The target was a eukaryotic peptidyl-tRNA hydrolase: MQENTIVQYILINKEILDKKWPLGSIIAQACHACIAVIAENIDDQIVKEYISAEKINNMHKIILKVDDSNELKKLSSVLDKESLKYKIWIEYPENVLSAVAIKPYYKDTVKDYFKKYQLLRKL

The starting nanobody, numbered sequentially along its chain, was: QLQLVESGGGLVQAGGSLRLSCTASGSSDLMGWFRQGPGKEREFVAVIYVRFGATYYVDSVKGRFTISRDNAKNTLYLQMNSLKSEDTAVYYCAAFNTSGYYKEYWGKGTRVTVSS

All structures and binding effects here are predictions, not measurements, and may be mistaken.

The first mutant gave the binder tyrosine in place of Phe96 and asparagine in place of Gly100. Predicted binding was essentially unchanged. Phe96 had grazed target Tyr92, whereas the tyrosine rested against Ile90. Gly100 had shared a backbone hydrogen bond with target Tyr86; the asparagine bonded to the backbone of Leu84 and Tyr86 and leaned on Lys85 and Tyr86. The added contacts brought no net benefit, so the starting design remained the current lead.

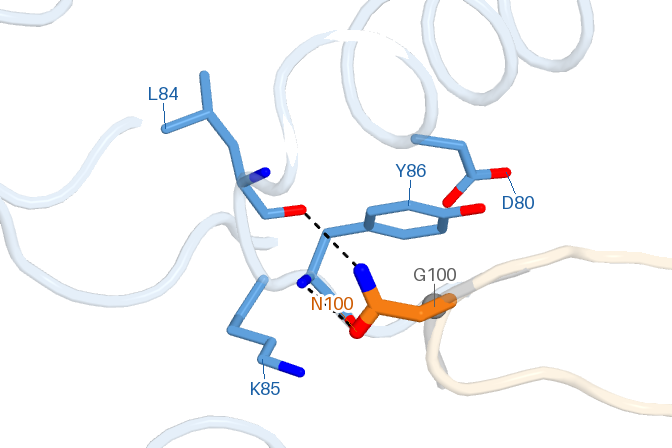
Asparagine in place of Gly100, with the old residue gray, the new one orange, and target Asp80, Leu84, Lys85 and Tyr86 blue. The close-ups each come from a single predicted structure, whose polar contacts are dashed; the description keeps to bonds found in a majority of the models.

Phenylalanine in place of Leu30 was predicted to impair binding severely. The leucine had sat against target Tyr92, and the mutant could not be placed reliably on the target. A rigid ring may have been too bulky here.

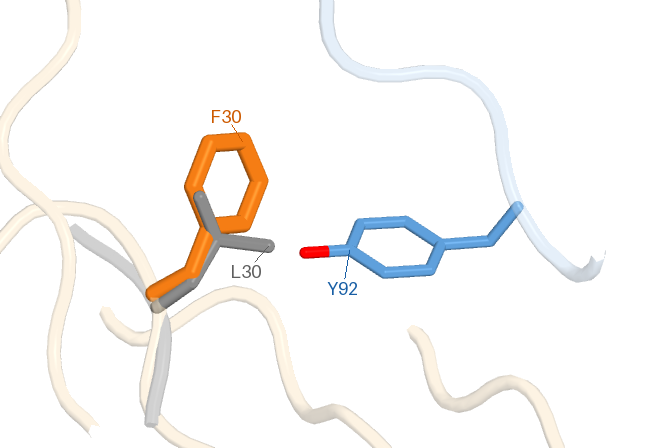
Phenylalanine in place of Leu30, beside target Tyr92.

With leucine in place of Tyr102, predicted binding fell sharply. The tyrosine had lain against target Lys73, Tyr86 and Ile88, its backbone hydrogen-bonded to Tyr86. No dependable complex emerged with leucine, which perhaps could not cover the same broad surface.

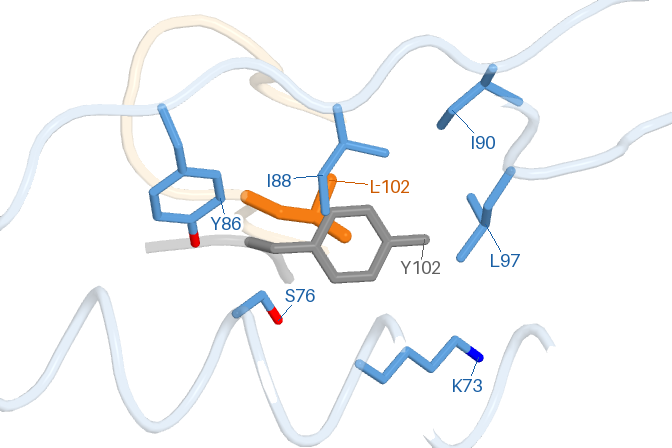
Leucine in place of Tyr102, near target Lys73, Tyr86 and Ile88.

A mutant combining leucine in place of Tyr49 with histidine in place of Tyr102 scored far below the current lead. Tyr49 had only brushed target Ile90 and Tyr92, making the loss of the well-packed Tyr102 a natural suspect. With paired edits and no trustworthy structure, though, neither could be singled out.

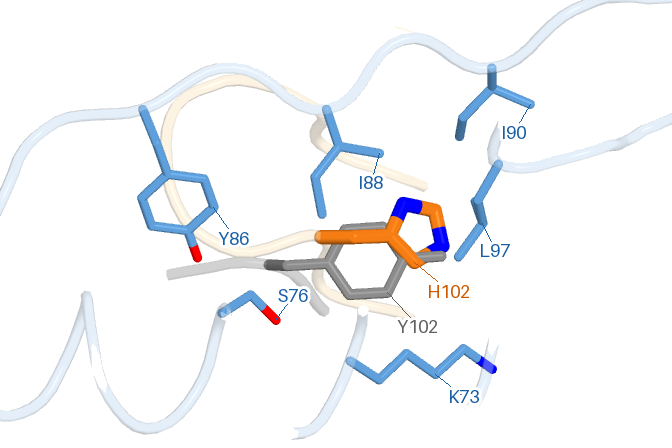
Histidine in place of Tyr102, near target Lys73, Tyr86 and Ile88.

Asparagine in place of Tyr49, together with glutamate in place of Tyr101, greatly reduced predicted binding. The binder's placement became uncertain. Tyr101 had rested on target Asp80, so a glutamate there might have been repelled, although losing the ring at binder position 49 could also have mattered.

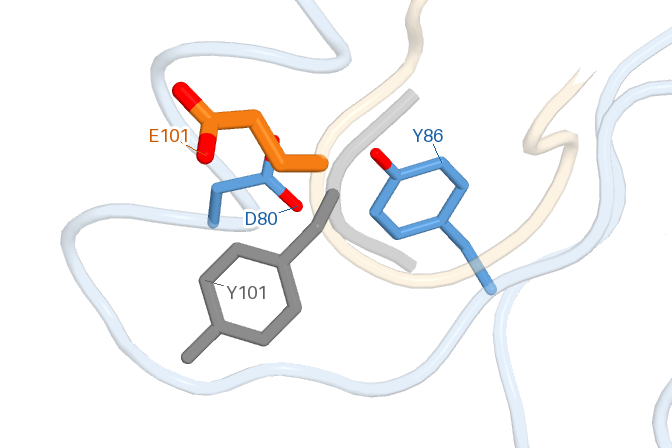
Glutamate in place of Tyr101, beside target Asp80 and Tyr86.

Alanine in place of Ser99 was predicted to impair binding. The serine had hydrogen-bonded to target Glu40 and Lys87. Removing its hydroxyl was the likely cost, though the mutant yielded no reliable structure to confirm it.

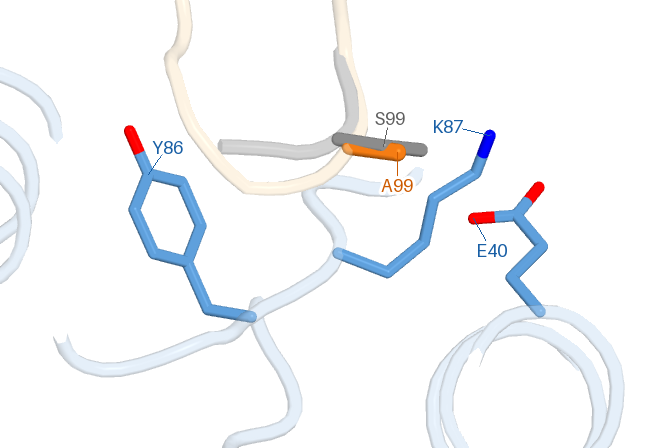
Alanine in place of Ser99, near target Glu40 and Lys87.

Next came leucine in place of Val47, which scored far below the current lead. Valine had nestled against target Tyr92, and the longer side chain left the binding mode unresolved. Space beside that ring may have been tight.

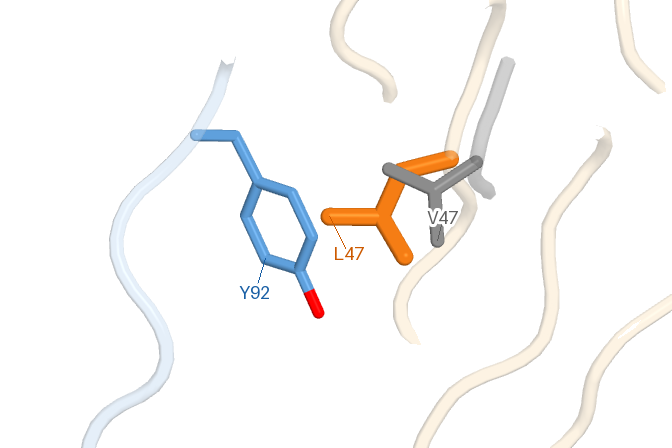
Leucine in place of Val47, beside target Tyr92.

Asparagine in place of Tyr101 improved predicted binding, and this mutant became the current lead. The binder's backbone kept its hydrogen bonds to target Asp80 and Tyr86, while the packing against Asp80 disappeared. The backbone seemed to do the useful work, with a small, neutral polar side chain perhaps a better neighbor for the carboxylate than a ring.

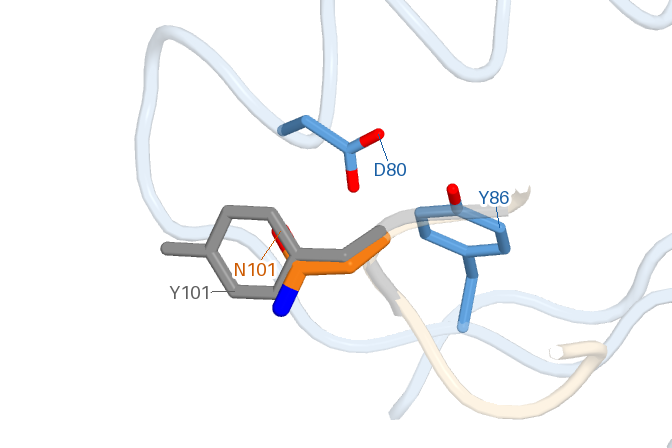
Asparagine in place of Tyr101, beside target Asp80 and Tyr86.

On that new background, aspartate in place of Glu104 reduced predicted binding. Glutamate had formed a salt bridge with target Lys73, which aspartate hardly reached. The charge was the same, so the shorter side chain probably explained the loss.

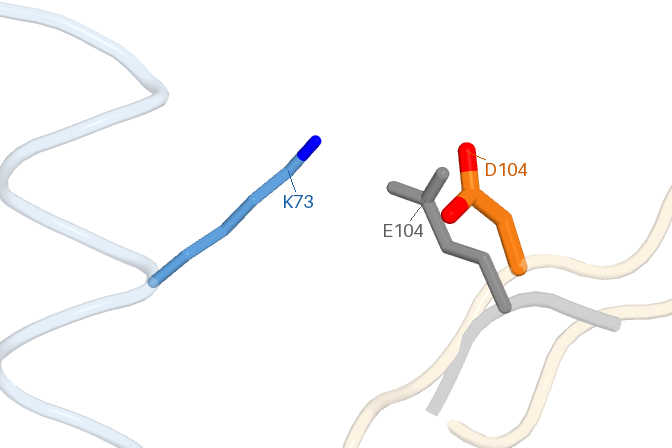
Aspartate in place of Glu104, near target Lys73.

Histidine in place of Tyr102, this time alone, scored below the current lead. In the lead, the tyrosine touched target Lys73, Ile88 and Leu97; histidine touched Tyr86 and Ile88. Its backbone kept the bond to Tyr86 and added another to Asp80, but binder Asn101 lost its backbone bond to target Tyr86. The smaller, more polar ring apparently covered this patch less well.

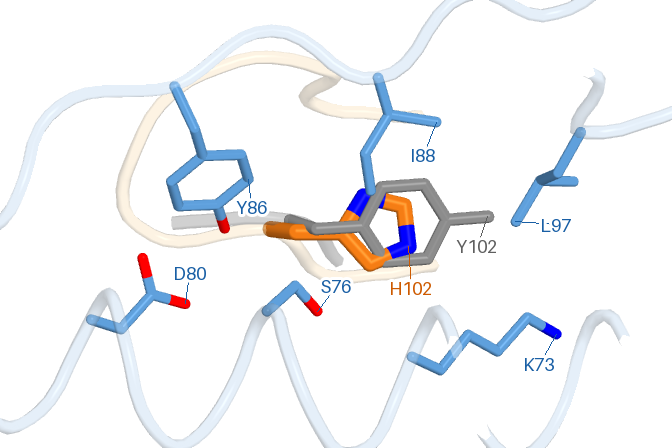
Histidine in place of Tyr102, among target Lys73, Asp80, Tyr86, Ile88 and Leu97.

Pairing isoleucine in place of Leu30 with serine in place of Gly100 improved predicted binding, and both edits were carried forward. Isoleucine only skimmed target Tyr92, where leucine had made firm contact. Serine preserved glycine's backbone pairing with target Tyr86, added a side-chain hydrogen bond to that backbone, and settled against Lys85 and Tyr86. Those additions may have helped, but neither edit was tested alone, and the earlier Asn100 mutant had made similar contacts without a gain.

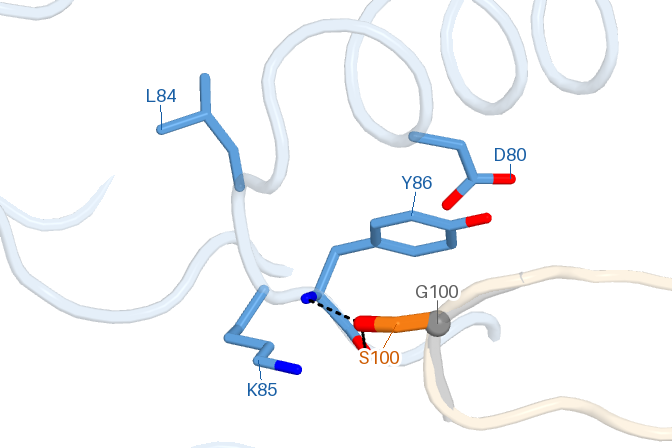
Serine in place of Gly100, beside target Lys85 and Tyr86.

Arginine in place of Tyr49 was predicted to improve binding and joined the current lead. Where tyrosine had made only glancing contact, arginine lay against target Trp89, hydrogen-bonded to the backbone of Ile90 and formed a salt bridge with Glu91. Binder Ile30 also gained contact with target Ile90. A long, positively tipped side chain seemed to suit this strand, enough to offset binder Asp29 coming close to the similarly charged target Glu40.

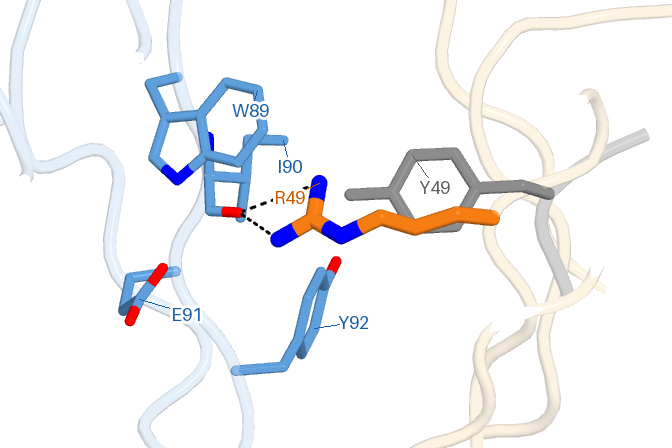
Arginine in place of Tyr49, alongside target Trp89, Ile90 and Glu91.

Asparagine in place of Tyr56 plus isoleucine in place of Tyr102 sharply reduced predicted binding. Asparagine still met target Tyr92. Isoleucine retained contact with target Tyr86 and Ile88 but gave up Lys73 and the backbone bond to Tyr86. Binder Phe44, Ser99 and Ser100 also lost their respective links to target Asn95, Lys87 and Lys85, suggesting a wider loosening that either edit could have caused.

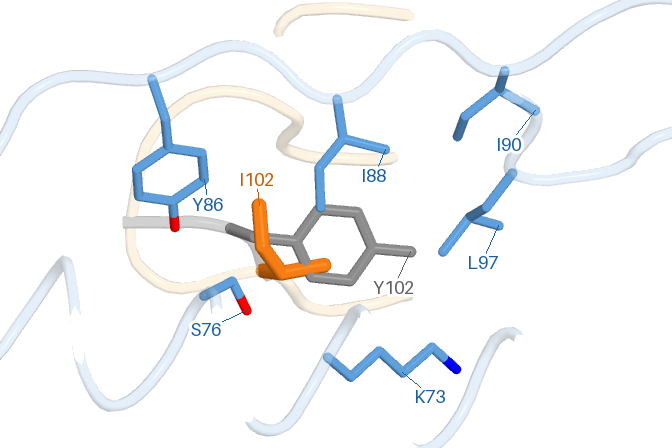
Isoleucine in place of Tyr102, near target Lys73, Tyr86 and Ile88.

The mutant with asparagine in place of Val47 scored far below the current lead. Like valine, asparagine touched target Tyr92, but contacts shifted elsewhere: binder Tyr56 and Tyr102 gained target Pro93 and Leu97, while binder Ile30 and Phe44 lost target Ile90 and Asn95. Burying a polar amide may have been costly, even though binder Asp29 moved away from target Glu40.

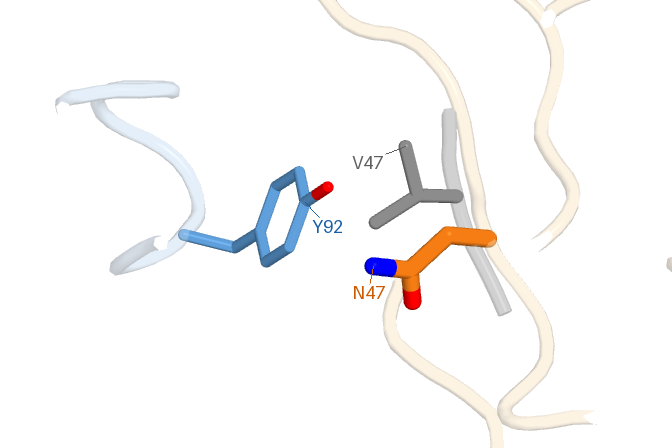
Asparagine in place of Val47, beside target Tyr92.

Isoleucine in place of Arg51 left predicted binding about the same and was not kept. Neither side chain engaged the target consistently. Target Lys87 traded its hydrogen bond with binder Ser99 for a salt bridge with binder Asp29, possibly an even exchange.

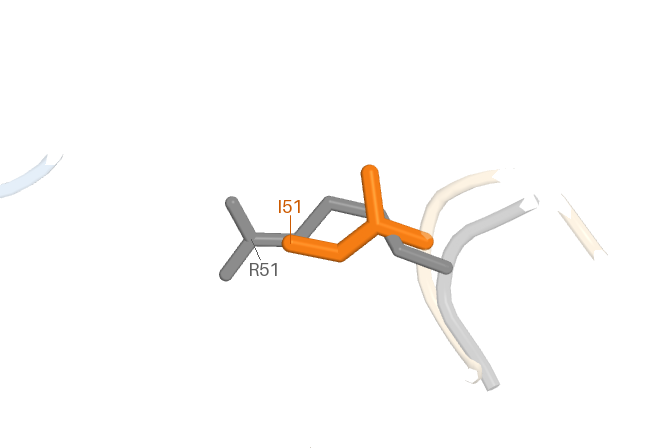
Isoleucine in place of Arg51, with no target residue close enough to show.

With arginine in place of Lys103, the mutant scored roughly level with the current lead, which stayed as it was. The edit preserved the charge, and neither residue made lasting contact with the target.

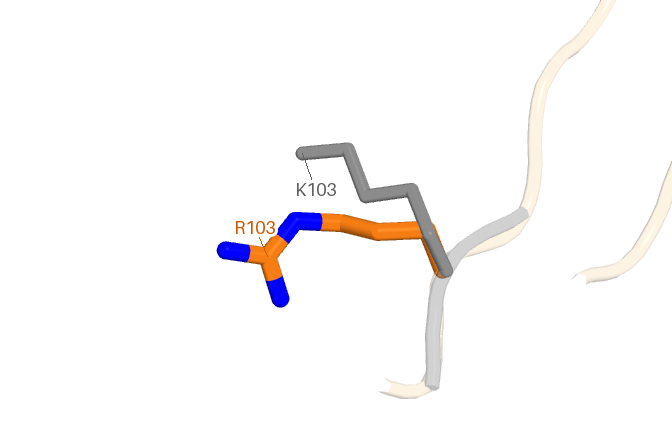
Arginine in place of Lys103, with no target residue nearby.

Valine in place of Tyr102 was predicted to impair binding greatly. It still touched target Tyr86 and Ile88 but lost Lys73 and the backbone bond to Tyr86, and binder Phe96 came away from target Ile90. As with leucine and isoleucine, hydrophobicity alone appeared unable to replace the ring's reach.

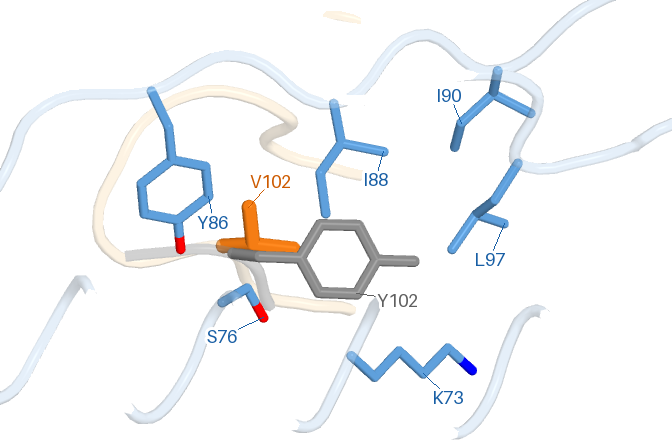
Valine in place of Tyr102, near target Lys73, Tyr86 and Ile88.

Tyrosine in place of Glu104 caused a large drop in predicted binding. No convincing complex was found. A bulky, neutral ring could not reproduce the salt bridge to target Lys73, which plausibly contributed.

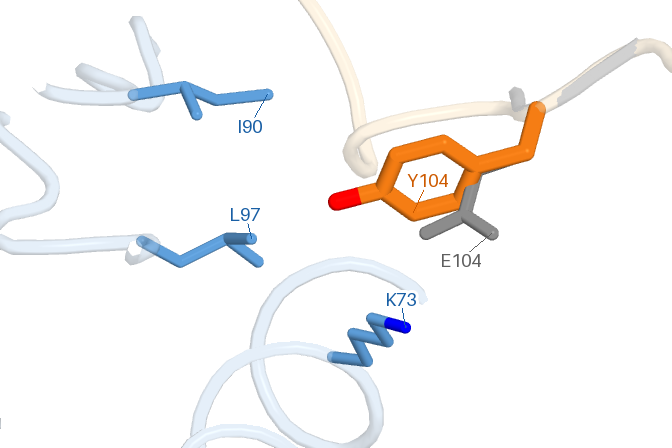
Tyrosine in place of Glu104, overlaid on the earlier design's pose near target Lys73, Ile90 and Leu97.

A mutant carrying tyrosine in place of Ile30 and methionine in place of Ser99 scored far below the current lead. Tyrosine kept contact with target Tyr92 but not Ile90. Methionine pressed against target Val37, Glu40 and Lys87 without serine's hydrogen bonds, and binder Arg49 lost its hold on target Trp89 and the Ile90 backbone. Either larger side chain might have disturbed the fit.

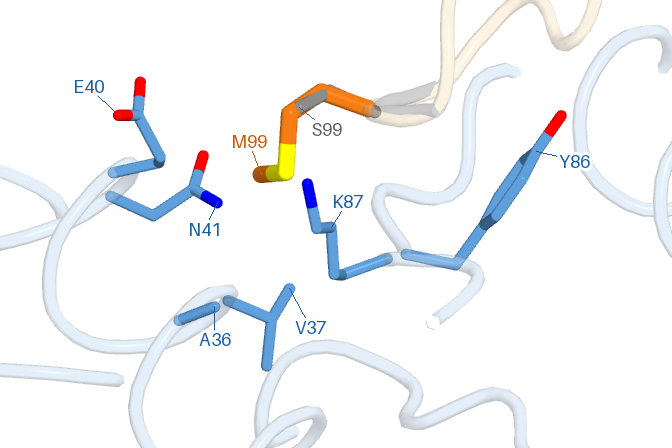
Methionine in place of Ser99, near target Val37, Glu40 and Lys87.

The best design overall carried isoleucine in place of Leu30, arginine in place of Tyr49, serine in place of Gly100 and asparagine in place of Tyr101. Its predicted binding was far better than the starting design's, and its interface was modelled with confidence.

Its sequence was: QLQLVESGGGLVQAGGSLRLSCTASGSSDIMGWFRQGPGKEREFVAVIRVRFGATYYVDSVKGRFTISRDNAKNTLYLQMNSLKSEDTAVYYCAAFNTSSNYKEYWGKGTRVTVSS

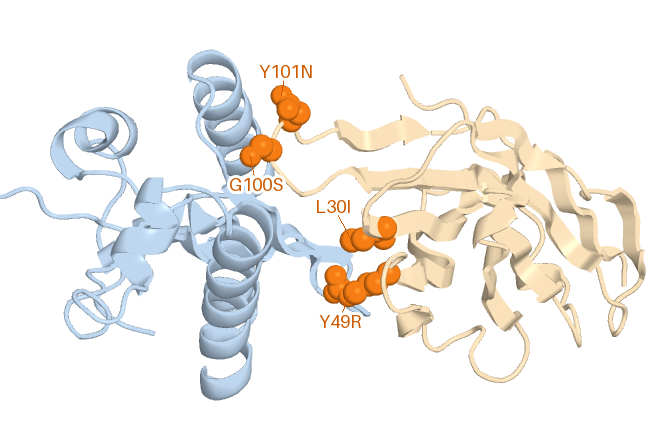
The final complex, with the target pale blue, the binder pale orange and the changed side chains as orange spheres.

Against this target, the predictions favored a binder loop paired along the strand containing target Tyr86 and Ile88. Binder Thr98 and Ser100 supplied the backbone pairing, Ser99 offered a small hydroxyl to target Glu40 and Lys87, and neutral asparagine suited position 101 beside target Asp80. Binder position 102 did best with tyrosine's broad ring. Long charged side chains flanked the loop's hydrogen bonds, with binder Glu104 reaching target Lys73 and binder Arg49 reaching target Glu91.

Around target Tyr92, the predictions favored modest aliphatic side chains at binder positions 30 and 47, alongside the aromatic Phe44 and Tyr56. On the binder, they argued against rings at 30, extra length or polarity at 47, losing the hydroxyl at 99, smaller residues at 102, and shortening or removing the acid at 104. Edits away from the interface, at 51 and 103, offered no predicted gain.